# Designing a minibinder against the WSC domain-containing protein of Orbilia ellipsospora

Target sequence: MKFLVTFALLLTAASAAPAAEPEPEAAPAGLEARQTCYWTWTHIGCFPNGPGGAIASTTSYASGGGSWSWCTSWCQTNAPSSTYAGINSQNYMGTSSSTCVCGTGPSNSVPWAVPASGCYLPCAYSSKTVQQCADGSCQCGGPRAYSIFQKSQVCY

Starting binder sequence: GIEEEARDHREFNRTNREFRRLRKELKRLNRLADADPGNRELNEQFDEVYLQRQALFQQLRRLRRQ

Here is the predicted structure of the unmutated complex.
Amino acid sequence: MKFLVTFALLLTAASAAPAAEPEPEAAPAGLEARQTCYWTWTHIGCFPNGPGGAIASTTSYASGGGSWSWCTSWCQTNAPSSTYAGINSQNYMGTSSSTCVCGTGPSNSVPWAVPASGCYLPCAYSSKTVQQCADGSCQCGGPRAYSIFQKSQVCY
Amino acid sequence: GIEEEARDHREFNRTNREFRRLRKELKRLNRLADADPGNRELNEQFDEVYLQRQALFQQLRRLRRQ
Repeated sequence: MKFLVTFALLLTAASAAPAAEPEPEAAPAGLEARQTCYWTWTHIGCFPNGPGGAIASTTSYASGGGSWSWCTSWCQTNAPSSTYAGINSQNYMGTSSSTCVCGTGPSNSVPWAVPASGCYLPCAYSSKTVQQCADGSCQCGGPRAYSIFQKSQVCY
Repeated sequence: GIEEEARDHREFNRTNREFRRLRKELKRLNRLADADPGNRELNEQFDEVYLQRQALFQQLRRLRRQ
């Protein structure tokens, strides 16, 4: 169907405003295609703690969880208006916890991302060592830094 | 034997003392870094000592298992 120009142009905020503005069509929108949307989380970096924290406008937080996917899922469920999640593990000597924060963006008081080496902590309950997480692959922050994730809505 | 156990106990105690010393140093460095945000050298010093303390923590776990 040549005139089925993208249900995507219709209303998804994430994809609704490409710089191109070709107006489609009067094609029948009555066909049964429903927009199916889901959330994805993208790691955006390792951010140092700053005064007031690594994420601005923090409205919710949790402690005691596990991995970065626990944190992003927790924020999605418990703070659905937050578009950012940050995690910092405190995996230390018989005590395992992570701090998960949800908010509206990286703090303006932390204008630079720490290289991946700053986010070298293993996640809570992980058996990995700091050496195994040194490349930043564990994505559970550092002792003075958060691994931060941004969610986006994908529709099709 | 008994001598081996006594040697392991001494090694644990030395390692534990150094671990505690590094914990105190981390508290000091943390306060300094909080008071001077963006001081890259203080944050690097903190990370270095943190990694040393974590290595000693793993050693203490091994020695306790023995």

Every structure and binding outcome described here comes from prediction, with no measurement behind it.

## Contacts with target R144, Y120, M93 and Y92

The first design carries D34K, and computed binding falls sharply. In the starting binder, D34 on helix 1 forms a salt bridge with target R144. With lysine there, the binder has no reliable predicted pose. The likely cause is that an attractive pair of charges becomes two positive groups facing each other.

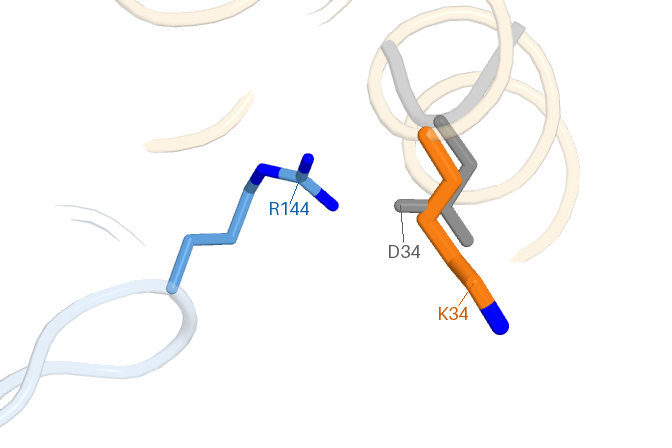
D34K laid onto the earlier design's pose near target R144, with the old side chain in gray, the new one in orange and target residues in blue. The close-ups each come from a single predicted structure, whose polar contacts are dashed; the description keeps to bonds found in a majority of the models.

F57Y, on helix 2, leaves computed binding about the same. Both rings rest against target M93, and the tyrosine adds a hydrogen bond to that residue's backbone. The bond may only repay the cost of taking a hydroxyl out of water. F57 stays.

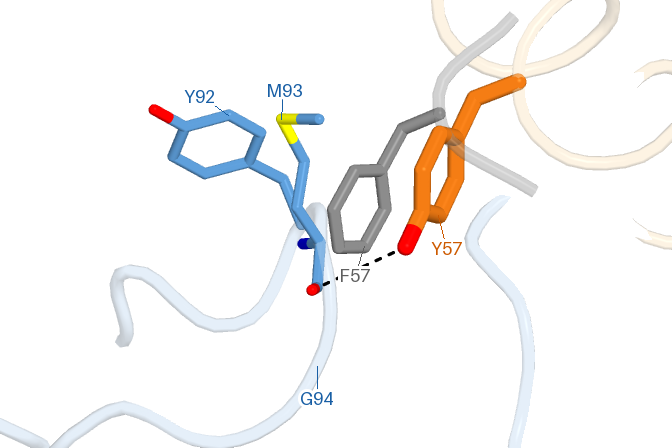
F57Y with target Y92, M93 and G94.

With D47F, computed binding goes down steeply. Binder D47, on helix 2, lies against target Y120 and hydrogen-bonds to it. Phenylalanine is bulkier and cannot make that bond, either of which could explain why the model no longer places the binder with confidence.

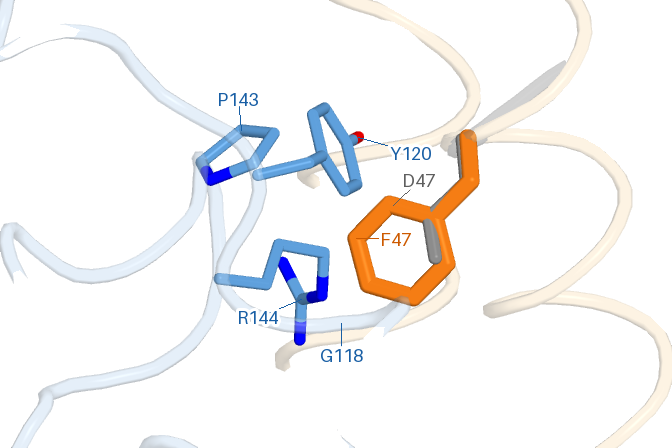
D47F laid onto the earlier design's pose, with target G118, Y120, P143 and R144.

F46M lowers computed binding. Binder F46, on helix 2, packs against target P143 and R144, whereas the methionine design has no dependable pose. A flat aromatic ring suits both a proline ring and an arginine side chain, and a flexible chain, though also hydrophobic, probably covers them less well.

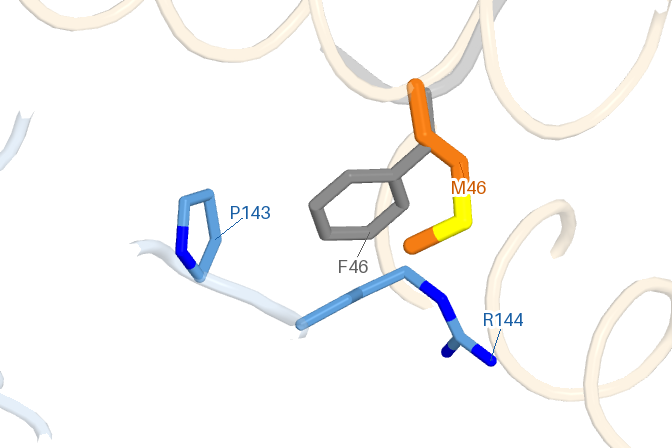
F46M laid onto the earlier design's pose, with target P143 and R144.

D47V brings a large drop in computed binding. Valine is close to aspartate in size, yet the pose again becomes uncertain, so bulk alone is unlikely to be the trouble. The lost hydrogen bond to target Y120 is a plausible cause, and valine's β-branch is also a poor fit for a helix.

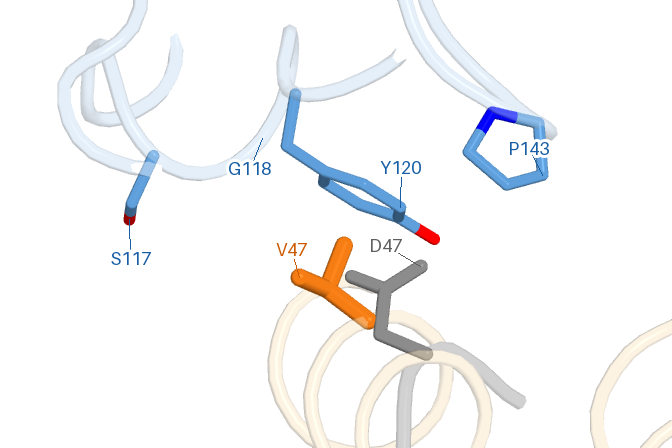
D47V with target S117, G118, Y120 and P143.

Computed binding goes far down with N30Q. Binder N30, on helix 1, hydrogen-bonds to target R144. Glutamine offers the same amide one carbon farther out, but yields no trustworthy pose. This suggests that the contact depends on reach as well as chemistry.

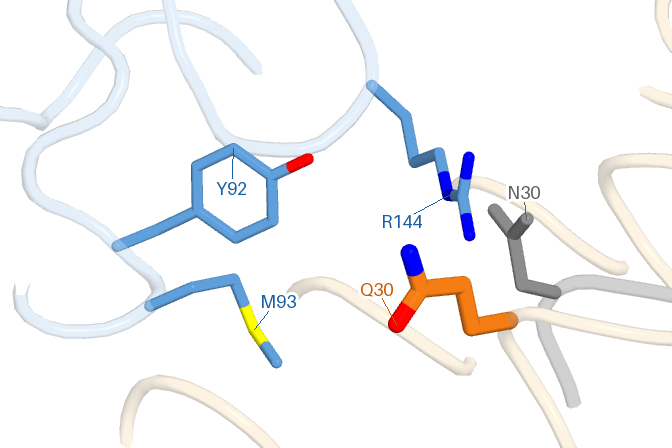
N30Q with target Y92, M93 and R144.

R53W also cuts computed binding heavily. Binder R53, on helix 2, leans on target Y92, and with tryptophan the binder's placement is unresolved. A rigid double ring may not fit where a flexible arginine can bend toward solvent.

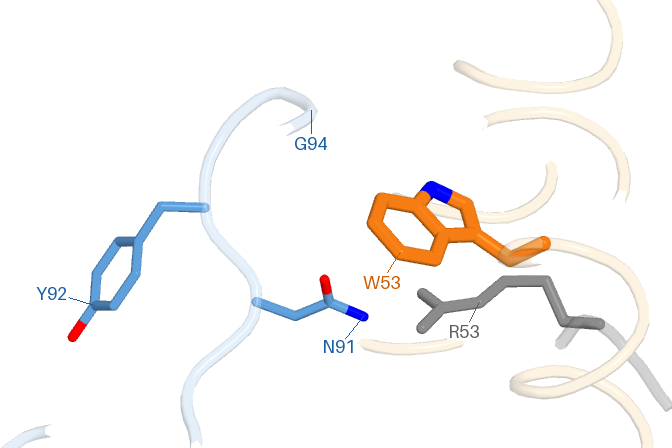
R53W with target N91, Y92 and G94.

For D34Q, computed binding is much lower. Glutamine can hydrogen-bond but cannot reproduce the salt bridge to target R144, and no convincing pose emerges. Since a neutral replacement fares badly just as a positive one does, the acid itself appears to matter. The starting binder remains the best design so far.

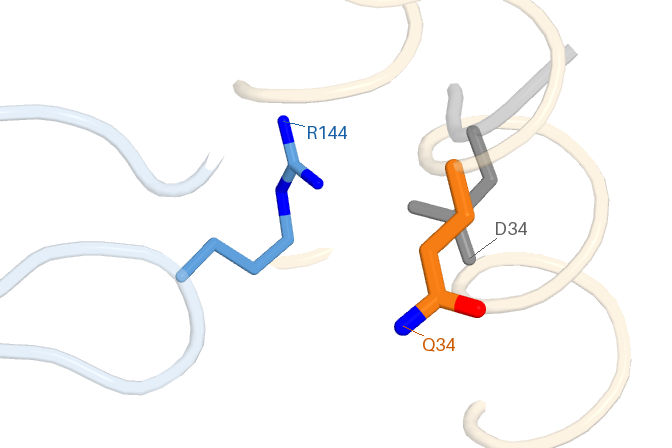
D34Q with target R144.

## The middle of binder helix 2

D47K raises computed binding. Lysine gives up the aspartate's hydrogen bond to target Y120 but still packs against that residue, and it now hydrogen-bonds to the backbone of target A116 and A134. Binder L51 loses its own contact with Y120. Lysine seems to serve twice over, with a carbon chain to lie along the ring and an amino group that can reach backbone carbonyls. D47K is carried forward.

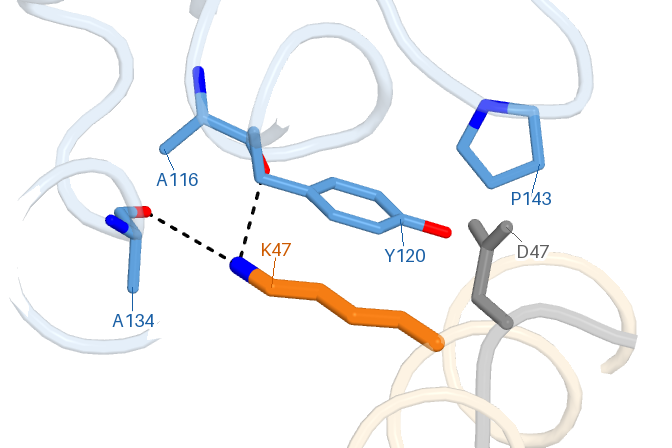
D47K with target A116, Y120, A134 and P143.

Adding Q54Y makes no appreciable difference to computed binding. In the best design so far, binder Q54 packs against target Y92 and V130 and hydrogen-bonds to the Y92 backbone. Tyrosine loses the bond, keeps the packing and extends it to target M93. Binder R53 also picks up M93, while K47 loses its bond to target A134. Gains and losses appear to cancel, and the substitution is not kept.

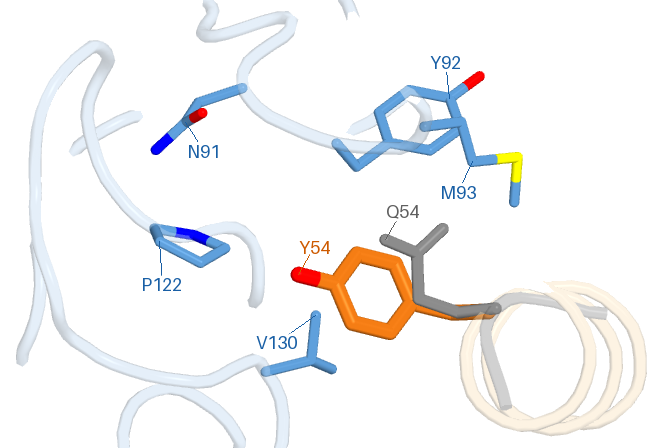
Q54Y with target N91, Y92, M93, P122 and V130.

K47L sends computed binding sharply down. Leucine has hydrocarbon to offer target Y120 but nothing to replace lysine's bonds to the A116 and A134 backbone, and the predicted pose is unreliable. Together with phenylalanine and valine, it suggests that a purely nonpolar side chain is not enough here.

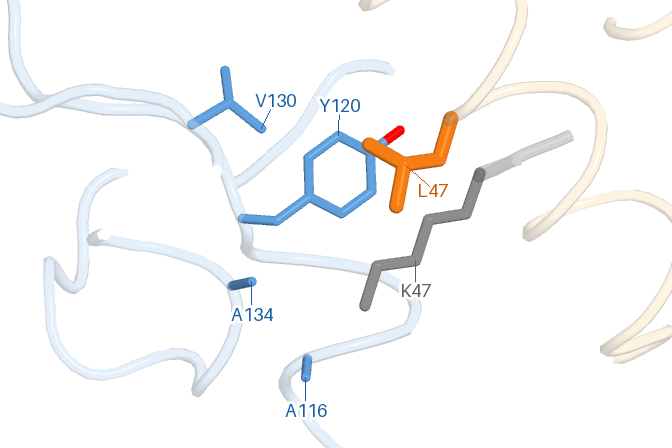
K47L with target A116, Y120, V130 and A134.

Computed binding goes up with Q54I. Isoleucine retains the packing against target Y92 and V130 without glutamine's backbone hydrogen bond. Its binder neighbors adjust: L51 trades target V130 for Y120, and Y50 loses contact with Y120. A compact hydrophobic side chain may fit this nonpolar surface better than either an amide or a large ring. The best design so far is now D47K/Q54I.

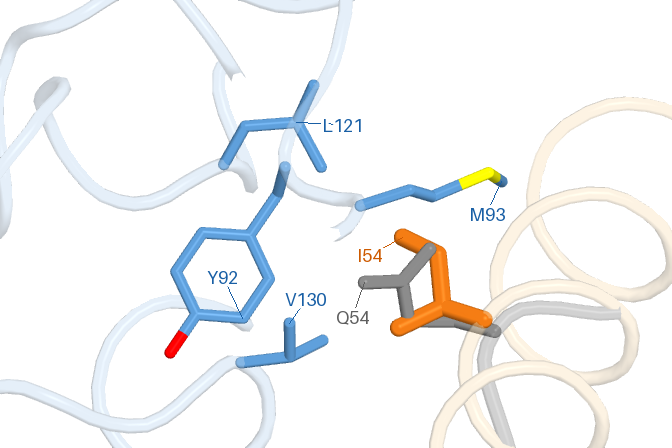
Q54I with target Y92, M93, L121 and V130.

## Helix 2 across the target surface from Y92 to W112

F46Q reduces computed binding greatly. Where phenylalanine packs against target P143 and R144, glutamine only grazes W112, Y120 and R144. Binder N30 keeps touching R144 but loses its hydrogen bond, and binder N43 loses one to the target S117 backbone. New contacts, from binder E44 to S117 and binder Y50 to Y120, do not compensate. As with methionine, the missing ring is the likely cause, and it may also help hold R144 in position for N30.

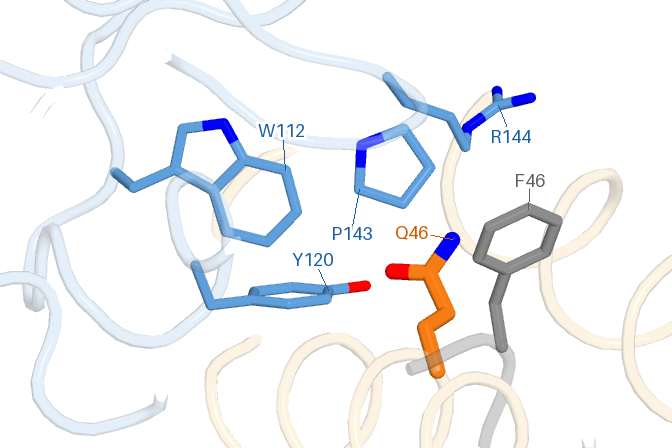
F46Q with target W112, Y120, P143 and R144.

Under R53N, computed binding goes down. By this stage binder R53 only brushes target M93, and asparagine makes no lasting contact, while binder Y50 and L51 gain packing on target Y120 and V130, respectively. These contacts do not explain the decline. Asparagine's weaker tendency to form a helix could contribute.

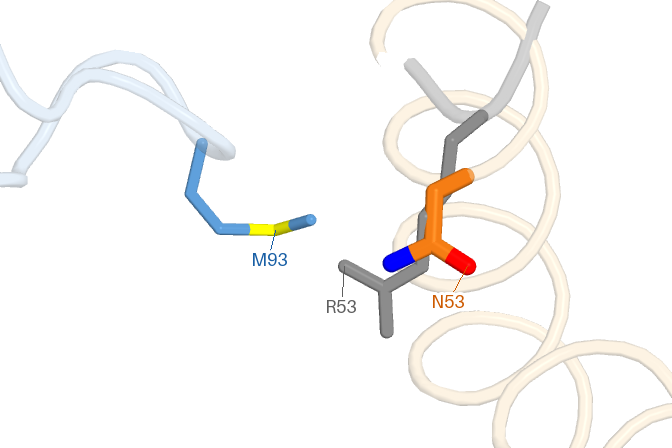
R53N with target M93.

K47E produces a steep fall in computed binding. Glutamate still lies against target Y120, but its carboxylate cannot donate hydrogen bonds to the A116 and A134 backbone. Elsewhere, binder A33 and N43 gain contacts with target R144, N43 loses its bond to S117, and binder F19 leaves M93. Negative charge alone is an incomplete explanation, since aspartate is tolerated in the starting binder. Aspartate, however, hydrogen-bonds to Y120, whereas glutamate finds no such partner.

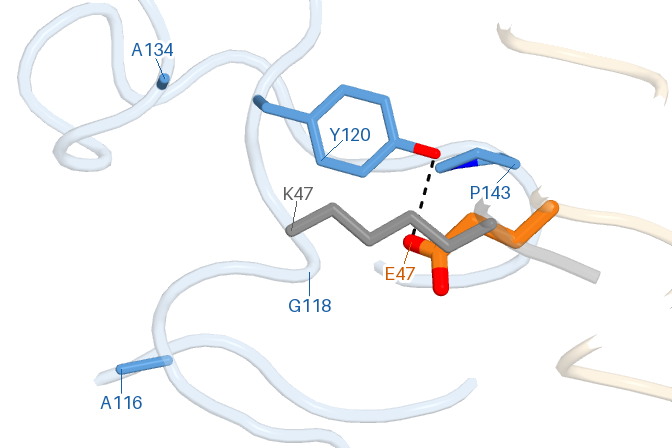
K47E with target A116, G118, Y120, A134 and P143.

With Q58F, computed binding holds roughly level. Neither side chain at this binder position keeps up a contact with the target, so the added ring apparently has nothing to bury itself against. Q58 is retained.

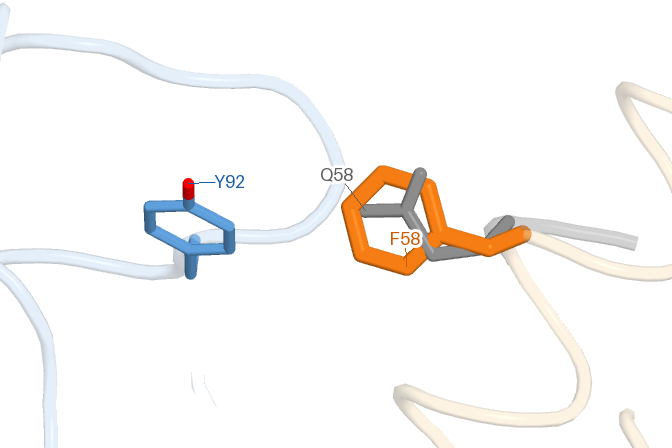
Q58F with target Y92.

Y50W takes computed binding down. Binder Y50 packs against target L121 and P143, and tryptophan keeps both while also reaching Y92, Y120 and V130. Binder L51, meanwhile, loses Y120. The larger ring may crowd its neighbors, a reminder that touching more of the target need not mean fitting it better.

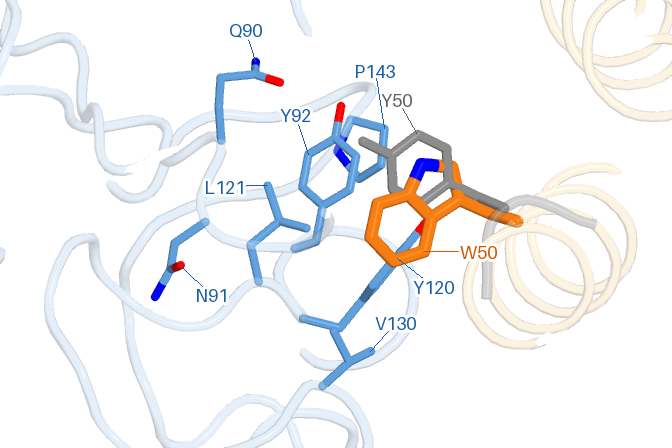
Y50W with target Q90, N91, Y92, Y120, L121, V130 and P143.

Computed binding drops a long way with K47Y. Lysine's packing on target Y120 and its bonds to A116 and A134 give way to an uncertain pose. Tyrosine can donate a hydrogen bond, but its stiff ring probably cannot deliver the hydroxyl to the places a flexible lysine reaches.

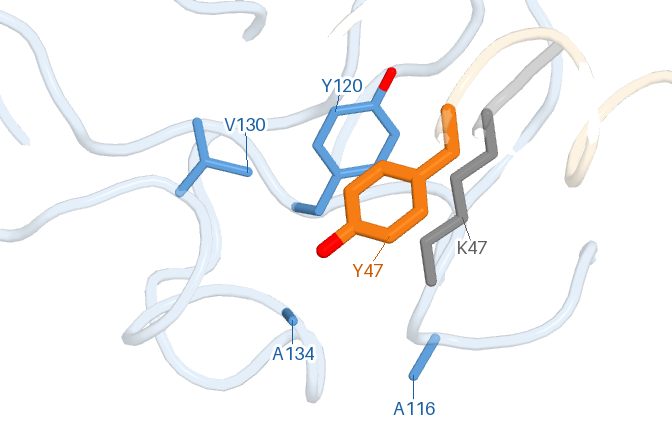
K47Y with target A116, Y120, V130 and A134.

N43A increases computed binding. Binder N43, on helix 2, packs against target W112 and hydrogen-bonds to the S117 backbone. Alanine keeps only the packing, but binder R40 and E44 now both hydrogen-bond to S117, and E44 packs against it too. The smaller side chain may let these neighbors settle closer, and alanine also favors a helix more than asparagine does. N43A is kept.

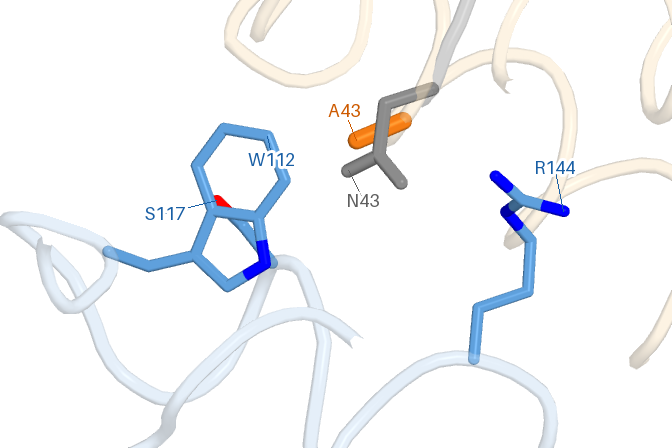
N43A with target W112, S117 and R144.

## The whole interface

The best design overall is N43A/D47K/Q54I. Its computed binding is far above that of the starting binder, and its interface is predicted with confidence.

Final binder sequence: GIEEEARDHREFNRTNREFRRLRKELKRLNRLADADPGNRELAEQFKEVYLQRIALFQQLRRLRRQ

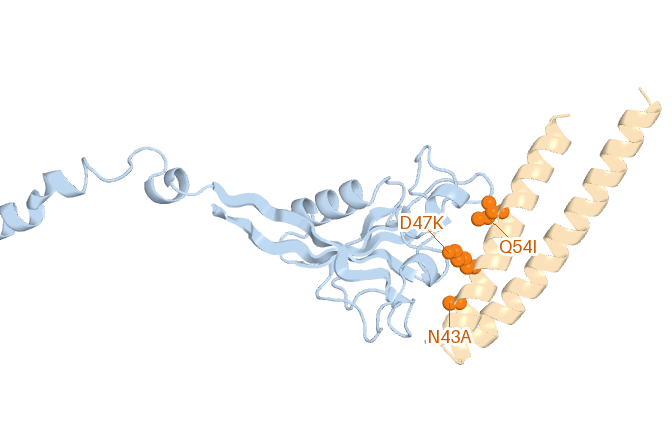
The final complex, with the target in pale blue, the binder in pale orange and the side chains changed by N43A/D47K/Q54I as orange spheres.

The predictions favor a binder that surrounds target R144 with an acid at position 34, a short amide at 30 and an aromatic ring at 46, which also covers target P143. At binder position 47 they favor lysine, lying along target Y120 and bonding to the backbone of A116 and A134. At 43 they favor a small residue against target W112, with binder R40 and E44 engaging S117.

The rest of the modelled interface is largely hydrophobic. Binder Y50 covers target Y92, L121 and P143, L51 meets Y120 and V130, and a compact isoleucine at 54 suits Y92 and V130. Binder F19 and F57 rest on target M93, and tyrosine does about as well at 57.

The predictions argue against removing the charge at binder position 34, lengthening the amide at 30 or giving up the ring at 46. They also disfavor nonpolar residues, tyrosine or glutamate at 47, tryptophan at 50, and tryptophan or asparagine in place of R53. Extra contacts alone are a poor guide: what the models favor is a side chain whose length, shape and polarity match the patch of target in front of it.